# Minibinder edits against a bacterial DUF7716 domain-containing protein

The binder covers a largely acidic surface of a bacterial DUF7716 domain-containing protein, where aromatic side chains lie among aspartates and glutamates. It is an 88-residue minibinder that meets this surface mainly through its strands and loops.

Target sequence: MKTVKGFDGLLVEAKNKTLPNVGWLYVDKDFDLDSKMDILNKNYYLAETNDESFDMQENDELRTFLESPTFCDIVDNKLEHHPNSTKDELLDAVVYYLEEDDFLD

Starting binder sequence: MKLYVFPDRDIVVIVIEADAEDLARVREMSDEELRELVAELLREQLGIPIDPEDLRGAEVRRGKPYRGKLRIRIYTDAEKFRRYLRLQ

Computed backbone of the complex, before any changes:
């Protein structure tokens, strides 16, 4: 299981194309999907094997955040429209997607 | 056109990504027509024999076009999918 620290860590992984093209990004069960503070500062978890993916799907201490490829697409879409987007602008795009199931340009 | 499946406990998130060739057709489909398309794609692309009736009542969320593609998300009960997803 891989742990990614905060939104900065996720952005590094997305920009380096080291996030998997399948499966979920997981967070702790008490993670508040409506909280920018949680999105910025709390940890994200990734399965590294099929066995871990199976175990994480059934782990009651975890909940899903976003599909890994969806997170990458949100970031890529925002940067395609606004290449100089700040971390806060990328965060807004992620929050928008969580609320609307759609991309913010 | 591609279909992706993301299991999450009691639900399954199904994502259809329609490219520019299919965009106009898919945009005009009703939710029921989309459920039928999903059942077809599940069978054809993943070998998962889910009937359109098993997708009745699934929540359909439609996005705006992105890079000339349209994403549609379908949220449905995981029960019918469990044996196929666990078998991989």
């Amino acid at each position: 299981m891989k742990t990614v620290k905060g939104f900065d860590g996720l952005l590094v992984e997305a920009k380096n194309k080291t996030l998997p093209n399948v499966g979920w990004l997981y967070v702790d069960k008490d993670f508040d999907l409506d909280s920018k503070m949680d999105i910025l500062n709390k940890n994200y978890y990734l399965a590294e094997t099929n066995d871990e993916s199976f175990d994480m799907q059934e782990n009651d201490e975890l909940r899903t955040f976003l599909e890994s490829p969806t997170f990458c697409d949100i970031v890529d879409n925002k940067l395609e429209h606004h290449p100089n987007s700040t971390k806060d602008e990328l965060l807004d795009a992620v929050v928008y997607y969580l609320e609307e199931d759609d991309f913010l340009d | 056109m591609k279909l992706y499946v993301f299991p999450d406990r009691d639900i399954v998130v199904i994502v259809i990504e329609a490219d520019a060739e299919d965009l106009a057709r898919v945009r005009e489909m009703s939710d029921e027509e989309l459920r039928e398309l999903v059942a077809e794609l599940l069978r054809e692309q993943l070998g998962i024999p889910i009937d359109p009736e098993d997708l009745r009542g699934a929540e359909v969320r439609r996005g705006k076009p992105y890079r000339g593609k349209l994403r549609i998300r379908i949220y449905t009960d995981a029960e019918k999918f469990r044996r196929y997803l666990r078998l991989q």

All structures and effects on binding here are computed, not measured, and may be mistaken. Each candidate makes one edit to the parent sequence, the best binder up to that point, and is compared with it.

## Strand 1 and the target's W24

The first candidate, P to V at position 7, is predicted to be deleterious. The backbone of the binder's P7 hydrogen bonds to the target's W24, whereas the valine variant has no reliable modelled placement. Proline restricts backbone rotation, so it may hold strand 1 in a shape that suits this bond.

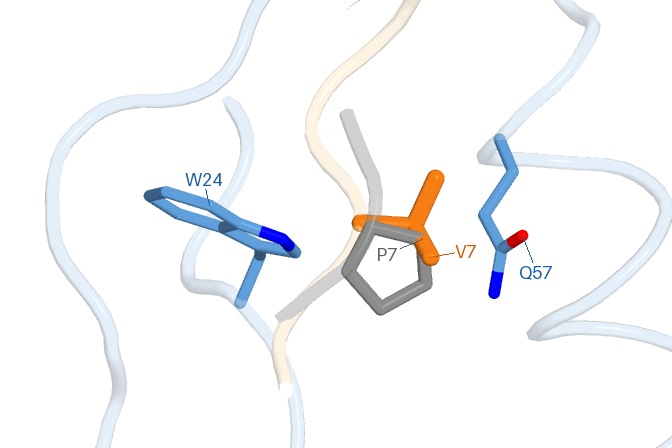
P to V at position 7, overlaid on the parent's pose, with the old side chain gray, the new one orange and target residues W24 and Q57 blue. Here and below, any dashes link polar atoms that lie close in one sampled model; the text goes by what most predictions agree on, which may be fewer bonds.

D to N at position 8 is also predicted to be deleterious. The binder's D8 rests against the target's W24 and T64 and hydrogen bonds to T64. Asparagine is similar in size but uncharged, and the resulting complex is too uncertain for contacts to explain the loss.

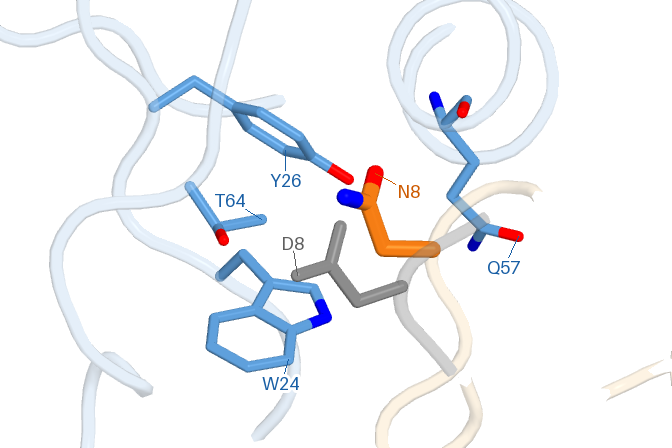
D to N at position 8, with target residues W24, Y26, Q57 and T64.

## Strand 3, its loop and the target's C-terminal end

For K to Y at position 64, the prediction is deleterious. This loop lysine hydrogen bonds through its backbone to the target's D102, bonds to the backbone of F103 and forms a salt bridge with D105. Tyrosine cannot supply that charge, which may be why no dependable binding arrangement emerges.

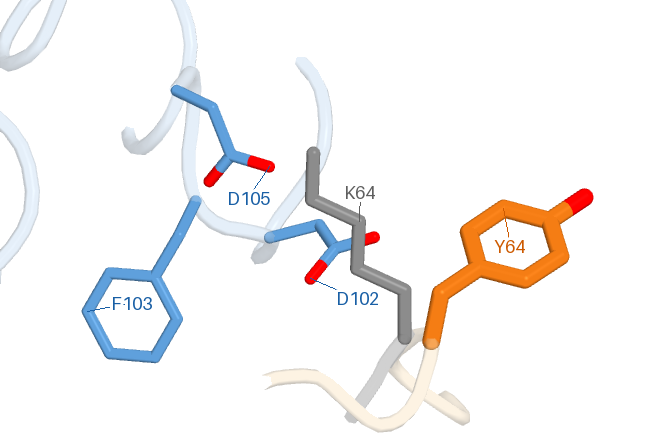
K to Y at position 64, overlaid on the parent's pose, with target residues D102, F103 and D105.

G to Q at position 63 is predicted to be strongly beneficial and enters the parent sequence. Glycine only grazes the target's D102, while glutamine reaches from strand 3 to hydrogen bond with Y97 and the backbone of D101. The binder's R61 also trades its salt bridge with the target's D101 for bonds to the backbone of E100 and D101. This broader polar network probably accounts for the gain.

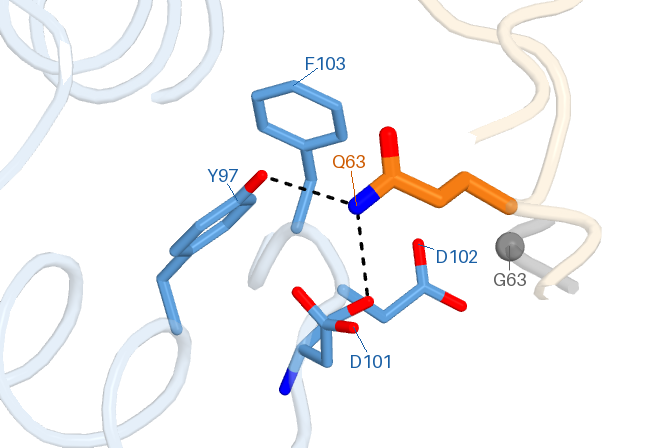
G to Q at position 63, with target residues Y97, D101, D102 and F103.

Y to F at position 66 is predicted to be neutral, so the parent sequence stays as it is. Either ring lies against the target's D73, N77 and F103. Removing the hydroxyl costs a hydrogen bond to D73, which suggests that this loop position contributes mostly through its ring.

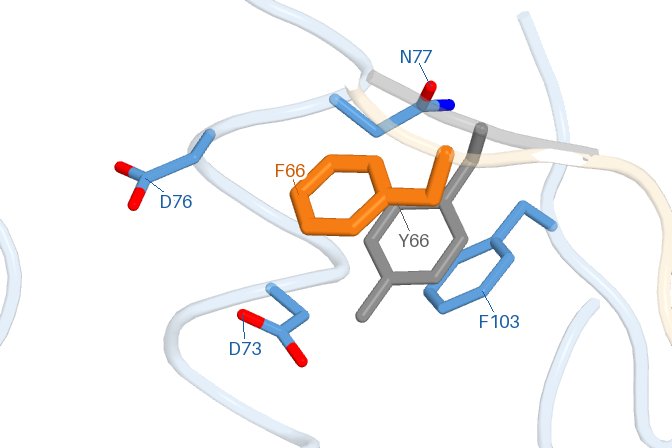
Y to F at position 66, with target residues D73, D76, N77 and F103.

## Charged side chains across the interface

R to Y at position 9 has a deleterious predicted effect. The loop arginine hydrogen bonds to the target's backbone at Q57, N59 and L62 and pairs with D60, while tyrosine finds no lasting contact. Contacts also shift around binder positions 61 to 66. An uncharged ring may be a poor match for this acidic stretch.

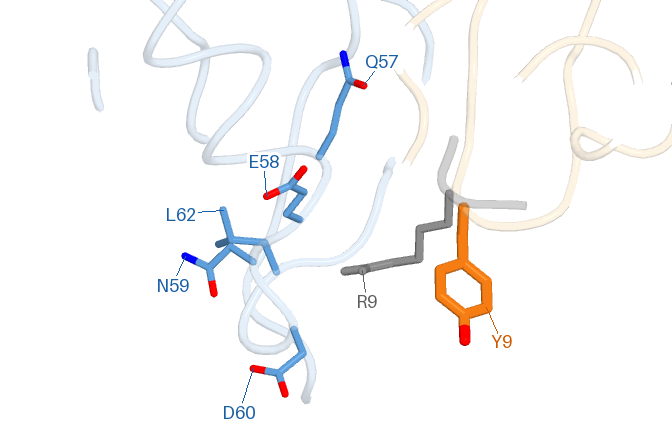
R to Y at position 9, with target residues Q57, N59, D60 and L62.

The candidate with E to K at position 17 is predicted to be neutral and is not kept. On strand 2, a glutamate close to the target's negatively charged D73 gives way to a lysine that forms a salt bridge with it. The pairing looks favorable, but competition from water may offset its value.

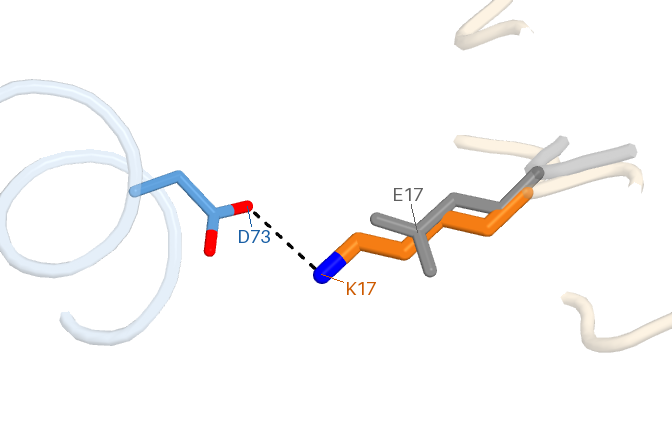
E to K at position 17, with target residue D73.

R to W at position 86 likewise comes out neutral in the prediction and is set aside. Both side chains lean from helix 3 onto the target's F54, and the large aromatic ring finds no additional partner.

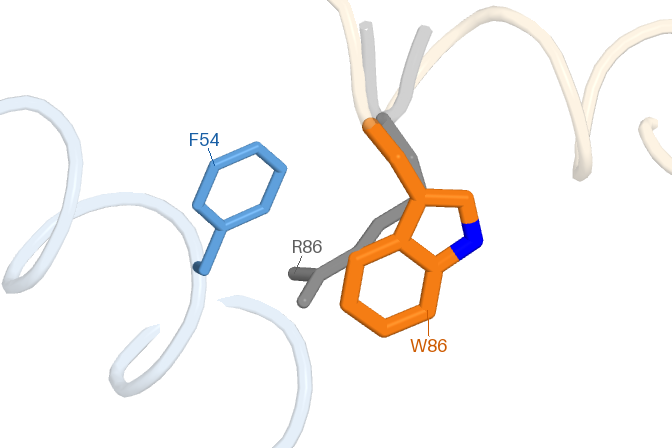
R to W at position 86, with target residue F54.

K to A at position 64 is predicted to be strongly deleterious. The parent's lysine lies along the target's D102 and F103 and pairs with D105, but the alanine variant cannot be placed with confidence. Since both a small and a large uncharged replacement fare poorly, lysine's combination of reach and charge seems important.

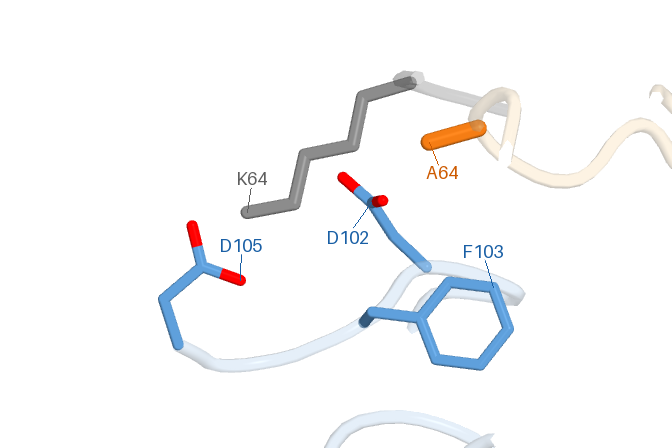
K to A at position 64, with target residues D102, F103 and D105.

R to K at position 73 is predicted to be beneficial and is carried forward. On strand 4, lysine preserves arginine's salt bridges with the target's E67 and D101 and its hydrogen bond to Y97. What changes is the binder's Q63, which now also settles against the target's Y97 and D102. The slimmer charged group may leave it more room.

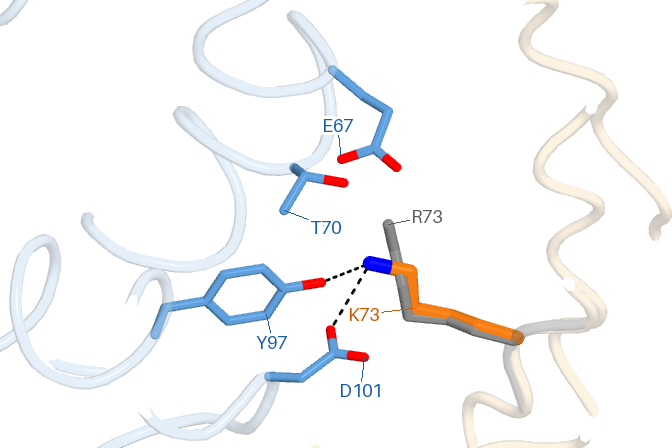
R to K at position 73, with target residues E67, T70, Y97 and D101.

A neutral effect is predicted for R to N at position 61, and arginine stays. It bonds to the target's backbone at E100 and D101 and forms a salt bridge with D102. Asparagine confines itself to D101, bonding to both backbone and side chain, which apparently compensates.

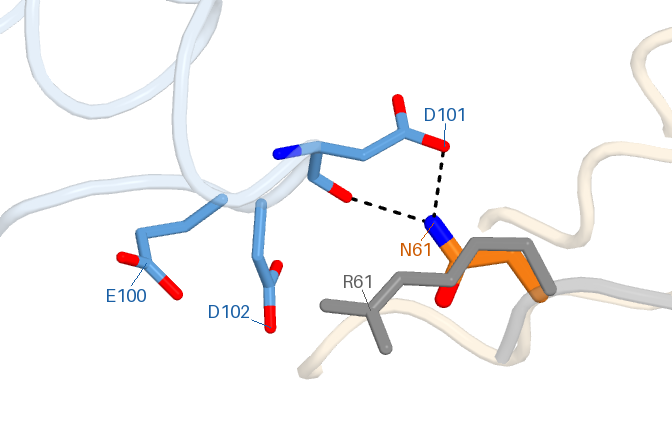
R to N at position 61, with target residues E100, D101 and D102.

## Strands 1 and 2, and helix 2

F to L at position 6 is predicted to be strongly deleterious. The phenylalanine on strand 1 covers the target's V22, G23, W24, E67 and P69, while leucine reaches only W24 and E67. The binder's R61, Y66 and R71 also lose contacts. A broad, flat ring seems to fill this patch and may steady the rest of the interface.

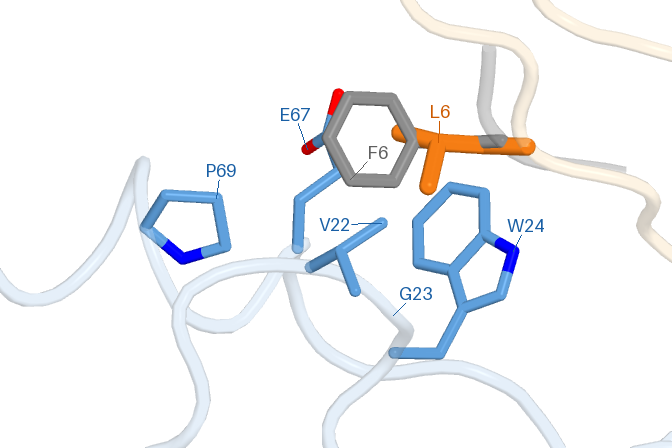
F to L at position 6, with target residues V22, G23, W24, E67 and P69.

With D to R at position 8, the predicted effect is neutral, and the edit is dropped. Arginine retains aspartate's contact with the target's W24 and hydrogen bond to T64, although the binder's neighboring R9 loses its bonds to the target backbone. Negative charge therefore seems unnecessary here, leaving the earlier asparagine result unexplained.

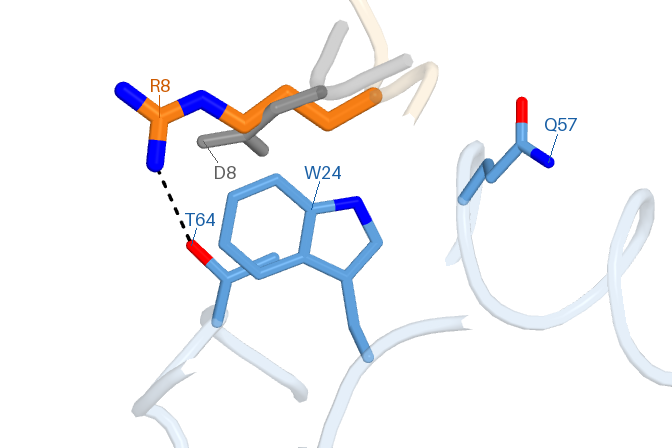
D to R at position 8, with target residues W24, Q57 and T64.

L to A at position 37 is predicted to be neutral and is not adopted. Neither side chain makes a persistent contact with the target from helix 2, consistent with a position outside the interface.

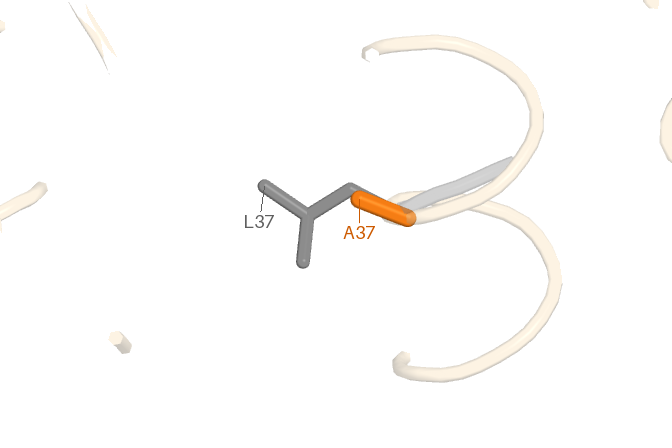
L to A at position 37, with no target residue near enough to show.

The prediction for V to F at position 15 is beneficial, and this candidate becomes the parent sequence. Valine on strand 2 has no stable contact with the target, whereas phenylalanine reaches E67. The added packing appears to outweigh the contacts that the binder's R71 loses with the target's Y97 and F103.

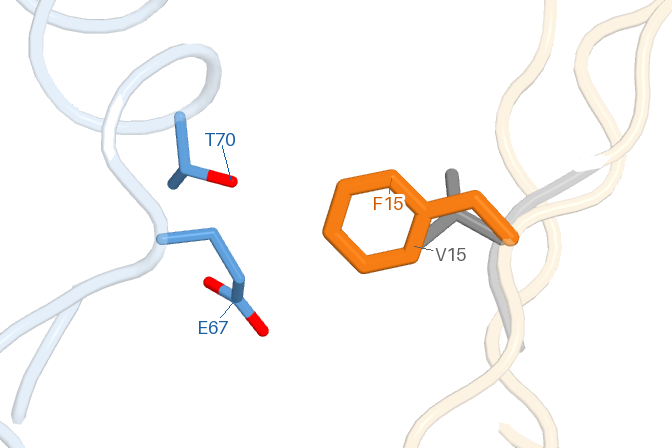
V to F at position 15, with target residues E67 and T70.

## Aromatic and basic residues around strands 1 and 3

Made in the current parent sequence, Y to F at position 66 is predicted to be beneficial and is kept. Phenylalanine stays against the target's D73 and F103 but no longer meets N77. The tyrosine in this parent already lacks its hydrogen bond to D73, so removing the hydroxyl may now cost less, though the contacts do not fully explain a gain. An edit that was neutral in one background can matter in another.

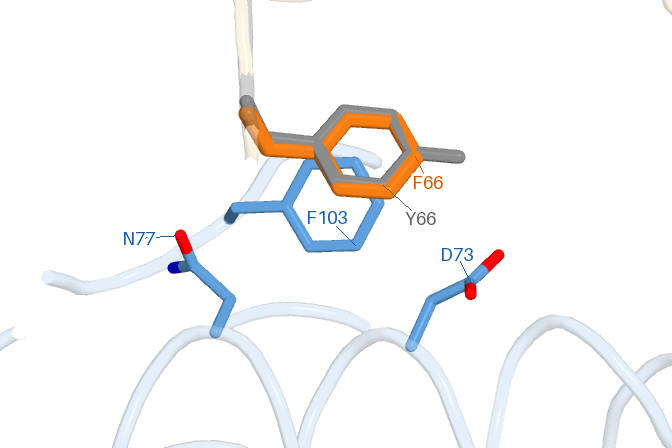
Y to F at position 66, with target residues D73, N77 and F103.

F to L at position 6, repeated in this background, is again predicted to be strongly deleterious. Leucine holds on to the target's W24 and E67 but gives up V22, G23 and P69. Seeing the same loss in different parents supports the idea that the ring's full coverage matters.

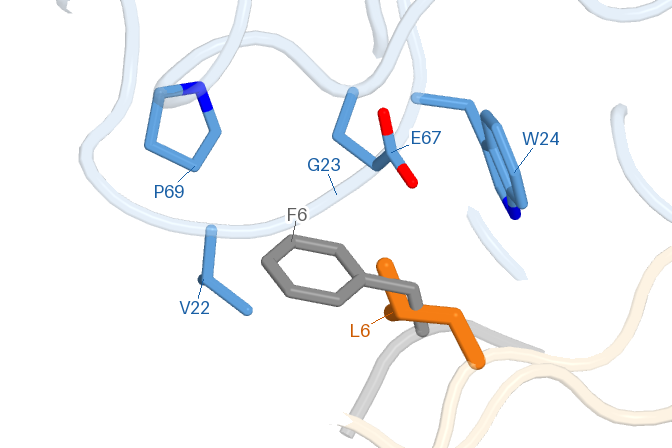
F to L at position 6, with target residues V22, G23, W24, E67 and P69.

R to K at position 9 is predicted to be neutral, leaving arginine in place. Lysine only brushes the target's Q57, N59 and L62, without arginine's hydrogen bonds or its salt bridge to D60. Taken with the tyrosine result, this suggests that a flexible, positive side chain matters more than those particular bonds.

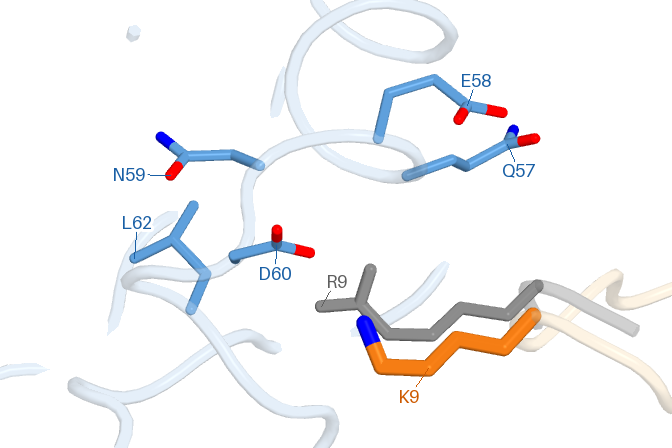
R to K at position 9, with target residues Q57, N59, D60 and L62.

For R to Q at position 62, the prediction is neutral, and the parent sequence is unchanged. This strand 3 arginine makes only glancing contact with the target's D102, and glutamine makes none that persists, so there is probably little to lose.

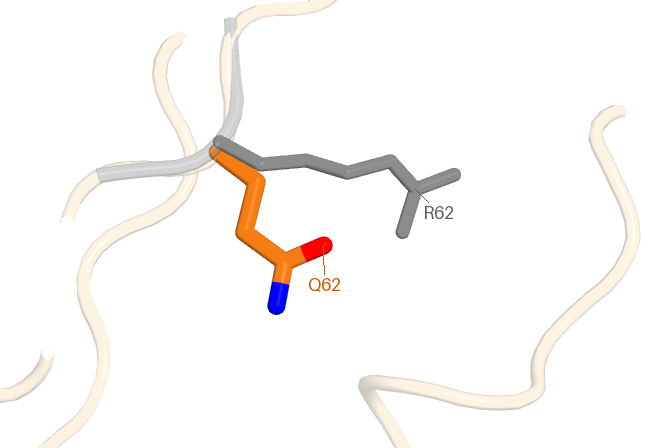
R to Q at position 62, with no target residue near enough to show.

## What the target wants from a binder

The best design combines G to Q at position 63, R to K at position 73, V to F at position 15 and Y to F at position 66. Together these edits are predicted to be strongly beneficial relative to the start, and the interface is modelled with confidence.

Final binder sequence: MKLYVFPDRDIVVIFIEADAEDLARVREMSDEELRELVAELLREQLGIPIDPEDLRGAEVRRQKPFRGKLRIKIYTDAEKFRRYLRLQ

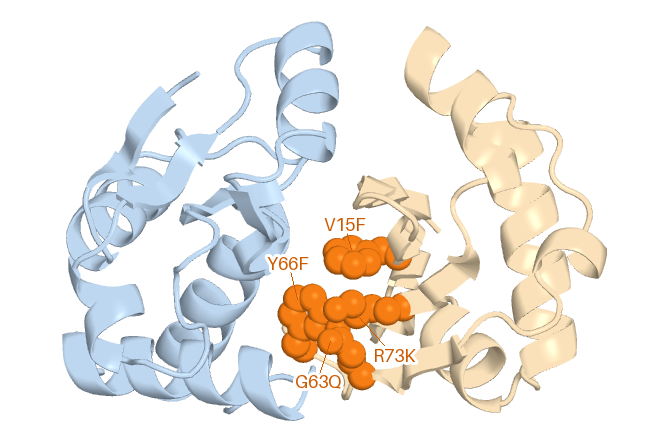
The whole final complex, with the target pale blue, the binder pale orange and the side chains that differ from the start as orange spheres.

The predictions favor aromatic packing combined with polar and positive side chains directed at the target's acidic C-terminal end. The clearest supports are the binder's F6, spread over the patch around the target's W24; Q63, hydrogen bonded to the target's Y97 and D101 backbone; and K64, paired with the target's D105. They also favor proline at binder position 7, arginine or lysine at 9, phenylalanine at 15, lysine over arginine at 73 and, with the other retained edits present, phenylalanine at 66.

The edits to avoid, by the same predictions, are shrinking F6 to leucine, removing the charge at 64, and placing valine at 7, asparagine at 8 or tyrosine at 9. Binder positions 17, 37, 61, 62 and 86 tolerate the replacements tried without gaining from them, and even on this acidic surface an added salt bridge does not guarantee better predicted binding.